Editing a nanobody against a Death-on-curing family protein

The target is a bacterial Death-on-curing family protein, or possibly one domain of it. Its site is a largely helical surface bordered by loops, where the binder, a 122-residue nanobody, sits. All structures and binding changes here are a model's predictions, not experimental observations.

Target sequence: MKRSIRWLTERMILAIHKDQINQSGGIHGIRDQGLLESALFRPQNLLNYDDRVHLLQLAAAYGYGIARNHPFVDGNKRIAFMAMYVFLGLNGYDFDATEEDVVARMLQLAAGKLNESELTNWLTEHARENPG

Starting nanobody: QVQLVESGGGLVQAGGSLRLSCAASGLTIILYSLGWFRQAPGKEREFVAAIRINGSTKYADSVKGRFTISRDNSKNTQYLQMNSLKPEDTAVYYCAATSPYAYGEGGRNVYWGQGTQVTVSS

Modelled complex:
């Protein structure tokens, strides 16, 4: 039986965005619906081309796509991180990094100074399967 | 505004049951790790139960087999079913929802409820 991956849905991403704006401020709204859809489909595309893709690479694909595509009016760095975090959580991974490290990495990602492979490596350093 | 509101506490005889509820507003609970903690007078706050984003659960040894954490996404509410209650379960029970990083707030358990008293008499 192939492993079942729990994917983020657009509804989940929009709920995350609403929660983050309500908690931390900013402007609600999608800037570009097509860029949002492209970012959300990217991880499934990777798995479709190569069924050996690691789950951490799929998480990184979410974060990278959202940060680079800038689909929201506001909060794109926050949503890029939260998408990775929630995707990992849905699929049984805990994530543990300092607040300062998260902020620094997301700033680098948004500035184009962190590529998708480097982002995957960072997730690997901080994500652990939860044995229960 | 994020708000967690506990209810369902009260006085119960040993061996009885209570169901605590924690209604959330300002956040979508299925996207968070959720939990219950308790604090008895003169003691430190202690972990009781948690439910992770993927639905897996964890319990303190002292409550395993007696307590069940759950959530109802349609009501944006988490629950703690407490059965076979003992006097040692007497405490103020707090619900929690963990955001990984509340942007300068620190810690994993960023949002707390106000607490609800549970008293178990002999």
């Amino acid at each position: 039986m192939k492993r079942s991956i729990r994917w983020l849905t657009e509804r989940m991403i929009l709920a995350i965005h609403k929660d983050q704006i309500n908690q931390s401020g900013g402007i609600h709204g999608i800037r570009d619906q097509g860029l949002l859809e492209s970012a959300l489909f990217r991880p499934q595309n990777l798995l479709n081309y190569d069924d050996r893709v690691h789950l951490l690479q799929l998480a990184a694909a979410y974060g990278y796509g959202i940060a680079r595509n800038h689909p929201f009016v506001d909060g794109n760095k926050r949503i890029a991180f939260m998408a990775m975090y929630v995707f990992l959580g849905l699929n049984g991974y805990d994530f543990d990094a300092t607040e300062e490290d998260v902020v620094a990495r997301m700033l680098q990602l948004a500035a184009g100074k962190l590529n998708e492979s480097e982002l995957t490596n960072w997730l690997t350093e901080h994500a652990r399967e939860n044995p229960g | 505004q994020v708000q967690l509101v506990e209810s369902g506490g009260g006085l119960v005889q040993a061996g009885g049951s209570l169901r605590l509820s924690c209604a959330a507003s300002g956040l979508t609970i299925i996207l968070y790790s959720l939990g219950w903690f308790r604090q008895a007078p003169g003691k430190e706050r202690e972990f009781v139960a948690a439910i992770r984003i993927n639905g897996s659960t964890k319990y303190a040894d002292s409550v395993k087999g007696r307590f069940t954490i759950s959530r109802d996404n349609s009501k944006n509410t988490q629950y703690l079913q407490m059965n076979s209650l003992k006097p040692e379960d007497t405490a103020v029970y707090y619900c929690a929802a963990t955001s990984p990083y509340a942007y300068g707030e620190g810690g994993r358990n960023v949002y707390w409820g106000q607490g609800t008293q549970v008293t178990v008499s002999s």

Numbering is sequential along each chain, with no antibody scheme. At the start, the binder's CDR1 lies along target A15, I16, D19 and Q23, its CDR2 meets target G89 and L90, and its CDR3 covers target F81, M82 and Y85. Every edit is on the binder, and each variant is made from and compared with the best design so far, which I call the template.

1. In this model, T28K+I53R appears to leave the binder far worse at binding. In the template, T28 in CDR1 touches target A15 and hydrogen-bonds to D19, while I53 in CDR2 rests on target G89 and L90. The variant has no reliable placement, so its contacts can't be read. Long, charged side chains may suit neither spot, but the two effects can't be separated.

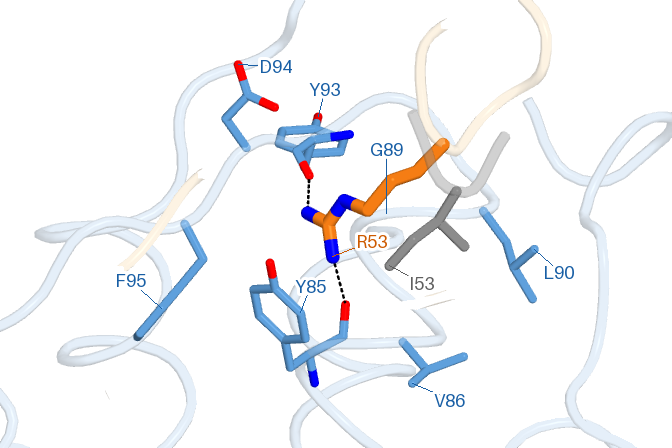
I53R near target Y85, V86, G89 and L90, with the old side chain gray, the new one orange and target residues blue. The close-ups each come from a single predicted structure, whose polar contacts are dashed; the discussion ignores those that don't recur across predictions.

2. The binder with I53D+P100I is predicted to fall far short of the template. I53 normally covers target G89 and L90, and P100 in CDR3 sits against target F81, M82 and Y85. Again no dependable pose emerges. Burying a carboxylate on a nonpolar patch and losing proline's compact ring are both plausible costs.

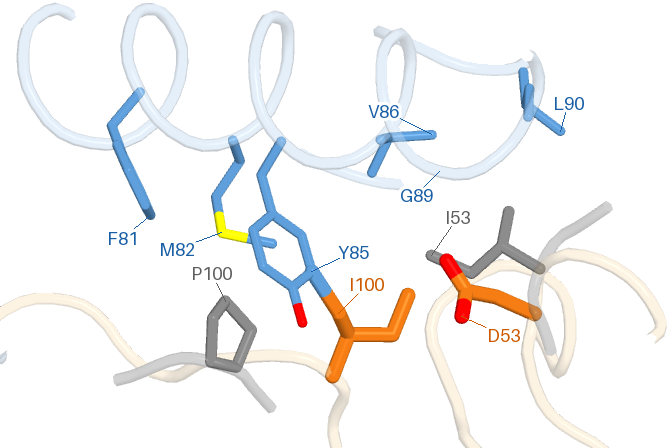
I53D+P100I with target F81, M82, Y85, V86, G89 and L90.

3. With I29V+K58E, the binder is expected to bind more tightly, and this becomes the template. Neither position 29 in CDR1 nor 58 in CDR2 touches the target consistently, before or after, and binder R108 actually loses its salt bridge to target D96. The contacts don't explain the gain, and neither edit can take individual credit.

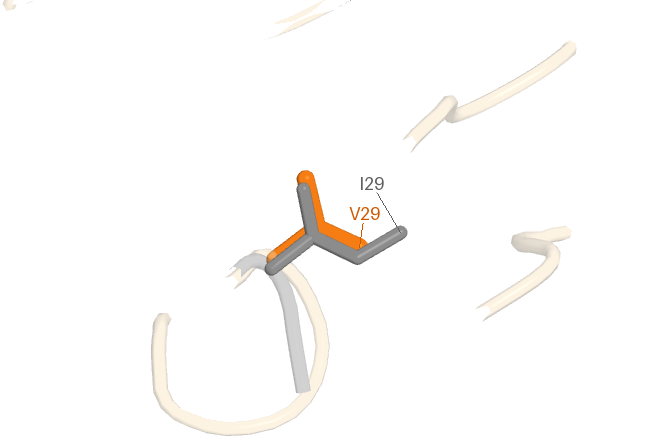
I29V, with no target residue close enough to draw.

4. Predicted affinity for L31D+I53W is severely compromised. L31 in CDR1 had rested on target A15 and I16, and I53 on target Y85, G89 and L90. The model can't place the variant with any certainty. Aspartate is a poor partner for hydrocarbon side chains and tryptophan may be too bulky, so either could be responsible.

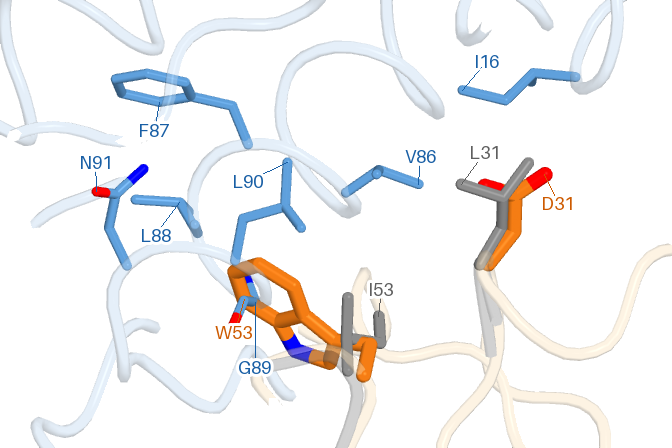
L31D+I53W laid onto the earlier design's pose, with target I16, V86, G89 and L90 among the residues drawn.

5. S33P comes out as strongly affinity-enhancing in the prediction, and it is carried forward. Serine at this CDR1 position has no consistent contact, whereas proline lies against target Y85. Binder R52 also gains a salt bridge to target D94, and binder N54 a hydrogen bond to target N130. Proline rings pair well with aromatics, and the restricted backbone may help shape the loop.

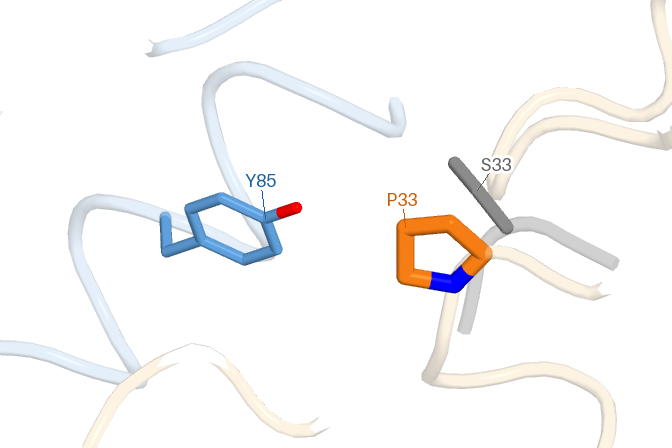
S33P beside target Y85.

6. S99L in CDR3 has a roughly neutral influence on modelled binding, so the template stays. Serine hydrogen-bonds to target Q23, while leucine only grazes it, and the bond from binder N54 to target N130 disappears too. Neither bond seems essential.

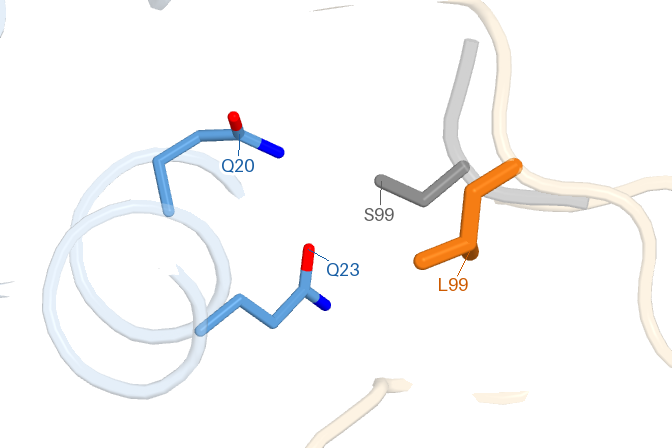
S99L near target Q20 and Q23.

7. In this model, T98Q appears to make the binder better at binding, and it joins the template. Threonine at this CDR3 position has no lasting contact, and glutamine merely brushes target Y85. More happens elsewhere: binder L31 reaches target V86, and binder A102 settles against target D96 and forms a backbone-to-backbone hydrogen bond with target A97. Meanwhile binder P33 eases off target Y85, and the links from binder R52 and N54 to target D94 and N130 (the salt bridge and hydrogen bond) are lost. I would infer an indirect benefit from reseating the loops.

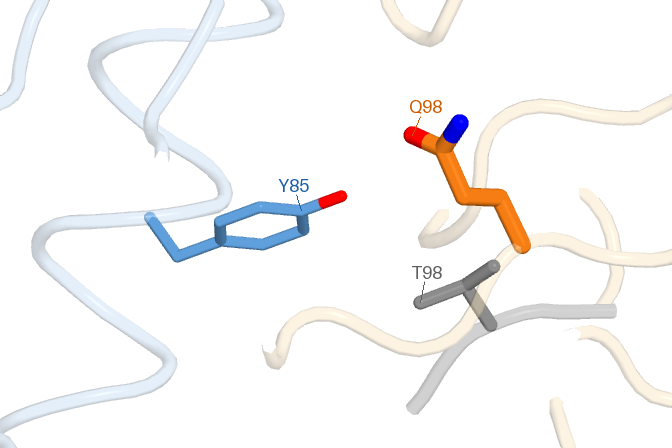
T98Q beside target Y85.

8. The binder with N54D+A102I about matches the template in predicted binding, and neither edit is kept. In CDR2, D54 retains asparagine's backbone hydrogen bond to target R6 and its contact with L90. In CDR3, I102 retains alanine's contacts with target D96 and A97 and adds target T98. The hydrogen bonds at both positions use the backbone, which may explain the tolerance.

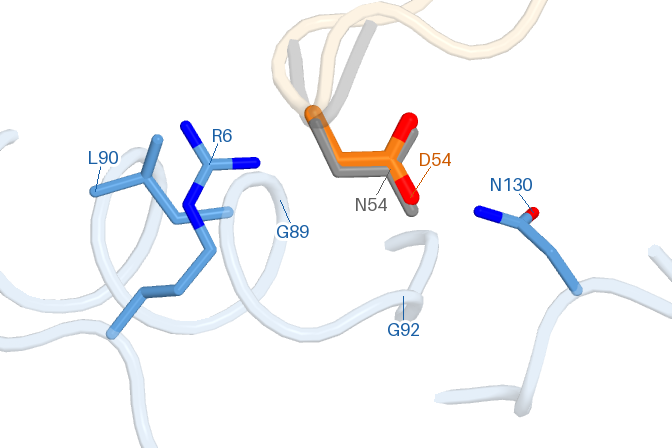
N54D with target R6, G89, L90, G92 and N130.

9. With L27Y+P100V, the binder is expected to bind far more loosely. Position 27 in CDR1 only skims target D19 and Q23 as either residue. V100 keeps target F81 and Y85 but loses proline's contact with M82. Binder L31 also leaves target V86, and binder Y32 loses its hydrogen bond to target Q23. New contacts, including a salt bridge from binder R52 to target D94, don't compensate. I suspect position 100, though this pair alone can't establish that.

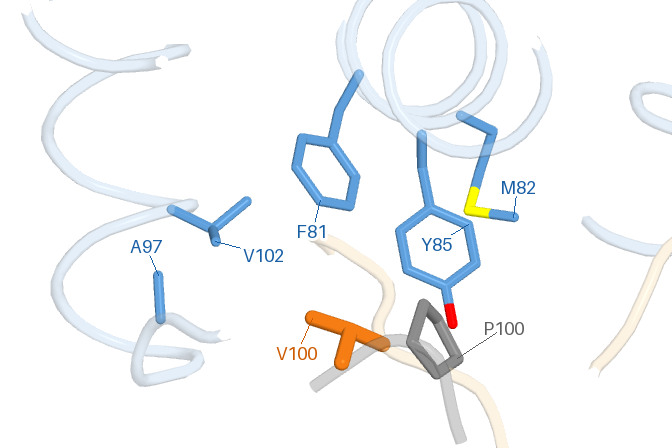
P100V with target F81, M82, Y85, A97 and V102.

10. Predicted affinity for L27Y alone is essentially unaltered, and the template stays. Tyrosine, like leucine, makes only glancing contact with target D19 and Q23. That points to P100V as the main cost in variant 9.

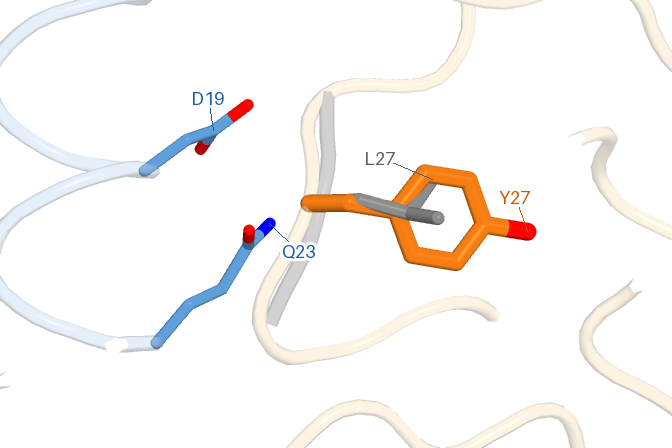
L27Y near target D19 and Q23.

11. The model marks P33E as strongly affinity-reducing. Glutamate brushes target Y85 much as proline does, but the binder shifts. Its G26 loses a backbone hydrogen bond to target Q23, and its T28 loses its bonds to target D19, while its N54 gains contact with target G89 and G92. Proline may be holding CDR1 in a shape that lines up those polar groups.

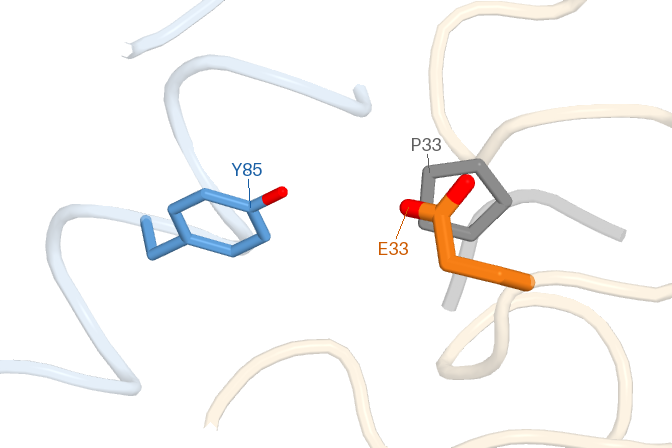
P33E beside target Y85.

12. N54D by itself has a neutral influence on computed binding and isn't kept. Aspartate preserves the contacts with target R6 and L90 and adds a backbone bond to target G89. Binder R108 gains a salt bridge to target D94, while binder T28 loses its side-chain bond to target D19. Taken with variant 8, this suggests A102I is also close to neutral.

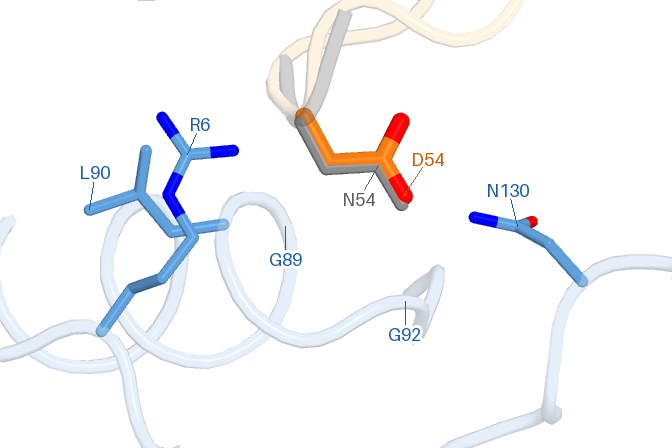
N54D with target R6, G89, L90, G92 and N130.

13. In this model, the reversion P33S appears to leave the binder far worse at binding. The light touch on target Y85 goes, binder A102 comes off target D96, and binder R108 loses a hydrogen bond to the backbone of target F95. Since uncharged serine fares as poorly as glutamate, proline's rigidity looks more important than charge or its modest direct contact.

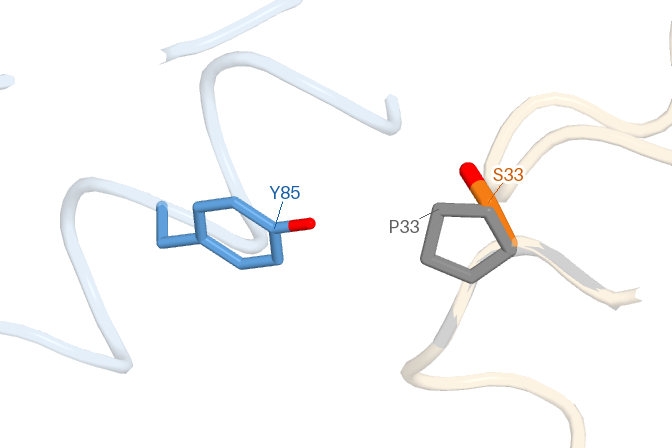
P33S beside target Y85.

14. The binder with P100W is predicted to underperform the template. Tryptophan keeps target F81 and Y85 and reaches V102, but gives up M82 as the pose moves. Binder L31 leaves target V86, and binder Y32 and N54 lose their hydrogen bonds to target Q23 and R6, respectively. The large ring seems to find some contact at the price of unseating the other loops.

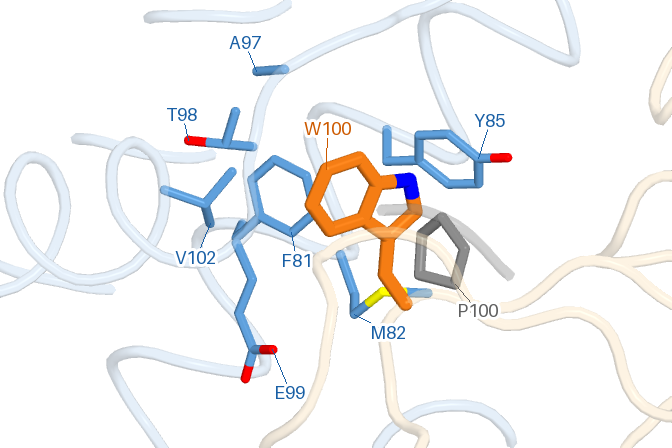
P100W with target F81, M82, Y85 and V102 among the residues drawn.

15. With T28P, the binder is expected to bind far more loosely. Threonine bonds to target D19 through both backbone and side chain. Proline has neither an amide hydrogen nor a hydroxyl to offer, and just grazes target A15. Binder Y32 also loses its bond to target Q23. Since variant 12 tolerates losing the side-chain bond, the backbone bond may matter more.

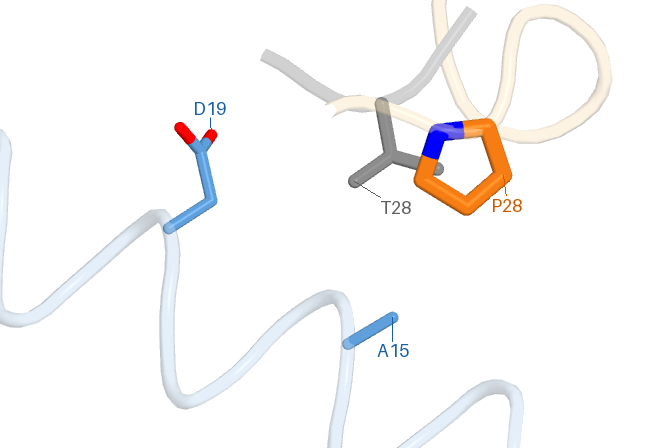
T28P near target A15 and D19.

16. Predicted affinity for G26P+P33I is heavily compromised. G26 had a backbone hydrogen bond to target Q23 and P33 a light touch on target Y85, and neither replacement keeps a consistent contact. The binder shifts, with its Y32 leaving target M82 and its I53 leaving target Y85, although its Y101 gains contacts. Either edit could distort CDR1, one by constraining a flexible position and the other by freeing a rigid one.

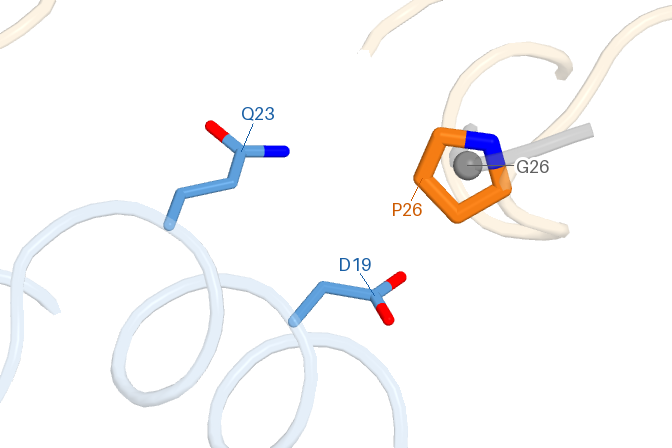
G26P near target D19 and Q23, with the old binder laid onto the new pose.

17. P100I alone is computed to be strongly affinity-reducing. Like valine and tryptophan, isoleucine keeps target F81 and Y85 but loses M82. The pose moves, taking binder L31, Y101 and A102 off target V86, E99 and D96, respectively. Hydrophobicity alone seems insufficient here, and proline's shape and backbone restraint probably provide the fit.

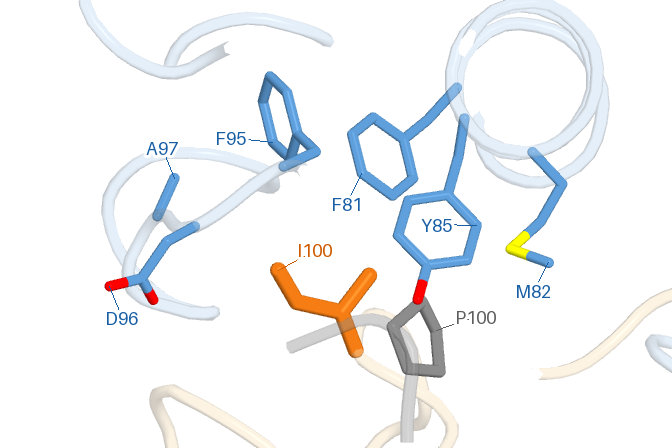
P100I with target F81, M82 and Y85 among the residues drawn.

The best design overall carries I29V+S33P+K58E+T98Q. It is predicted to bind far better than the start, with a confidently modelled interface.

Final nanobody: QVQLVESGGGLVQAGGSLRLSCAASGLTVILYPLGWFRQAPGKEREFVAAIRINGSTEYADSVKGRFTISRDNSKNTQYLQMNSLKPEDTAVYYCAAQSPYAYGEGGRNVYWGQGTQVTVSS

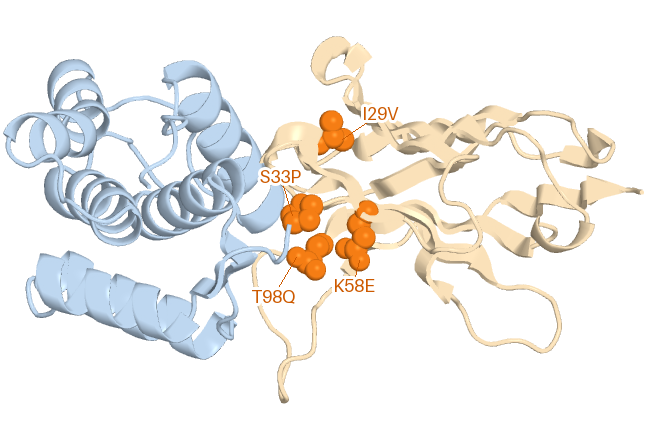
The final complex, with the target pale blue, the binder pale orange and side chains that differ from the start as orange spheres.

So what does this target want? The predictions favor proline at binder 100, fitted against target F81, M82 and Y85, and proline at binder 33, probably to shape CDR1. They also favor glutamine over threonine at binder 98, and V29 with E58 as a pair, despite little or no direct contact.

Along the target's D19 and Q23, the favored arrangement has hydrogen bonds from binder G26, T28 and Y32. Nonpolar target surface is covered by binder L31 (on A15, I16 and V86), I53 (on Y85, V86, G89 and L90) and Y101 (on F81 and V102). Aliphatic residues look sensible at 31 and 53, though these were only changed in double variants. Binder 27, 54, 99 and 102 tolerate the replacements tried, with 54 and 102 bonding through their backbones.

The predictions argue against replacing either proline, putting proline at 28 and, less certainly, putting proline at 26 or charge or bulk at 31 and 53. They give little reason to chase the salt bridge from binder R52 to target D94, which appears in several variants with weaker predicted binding and is absent from the best design.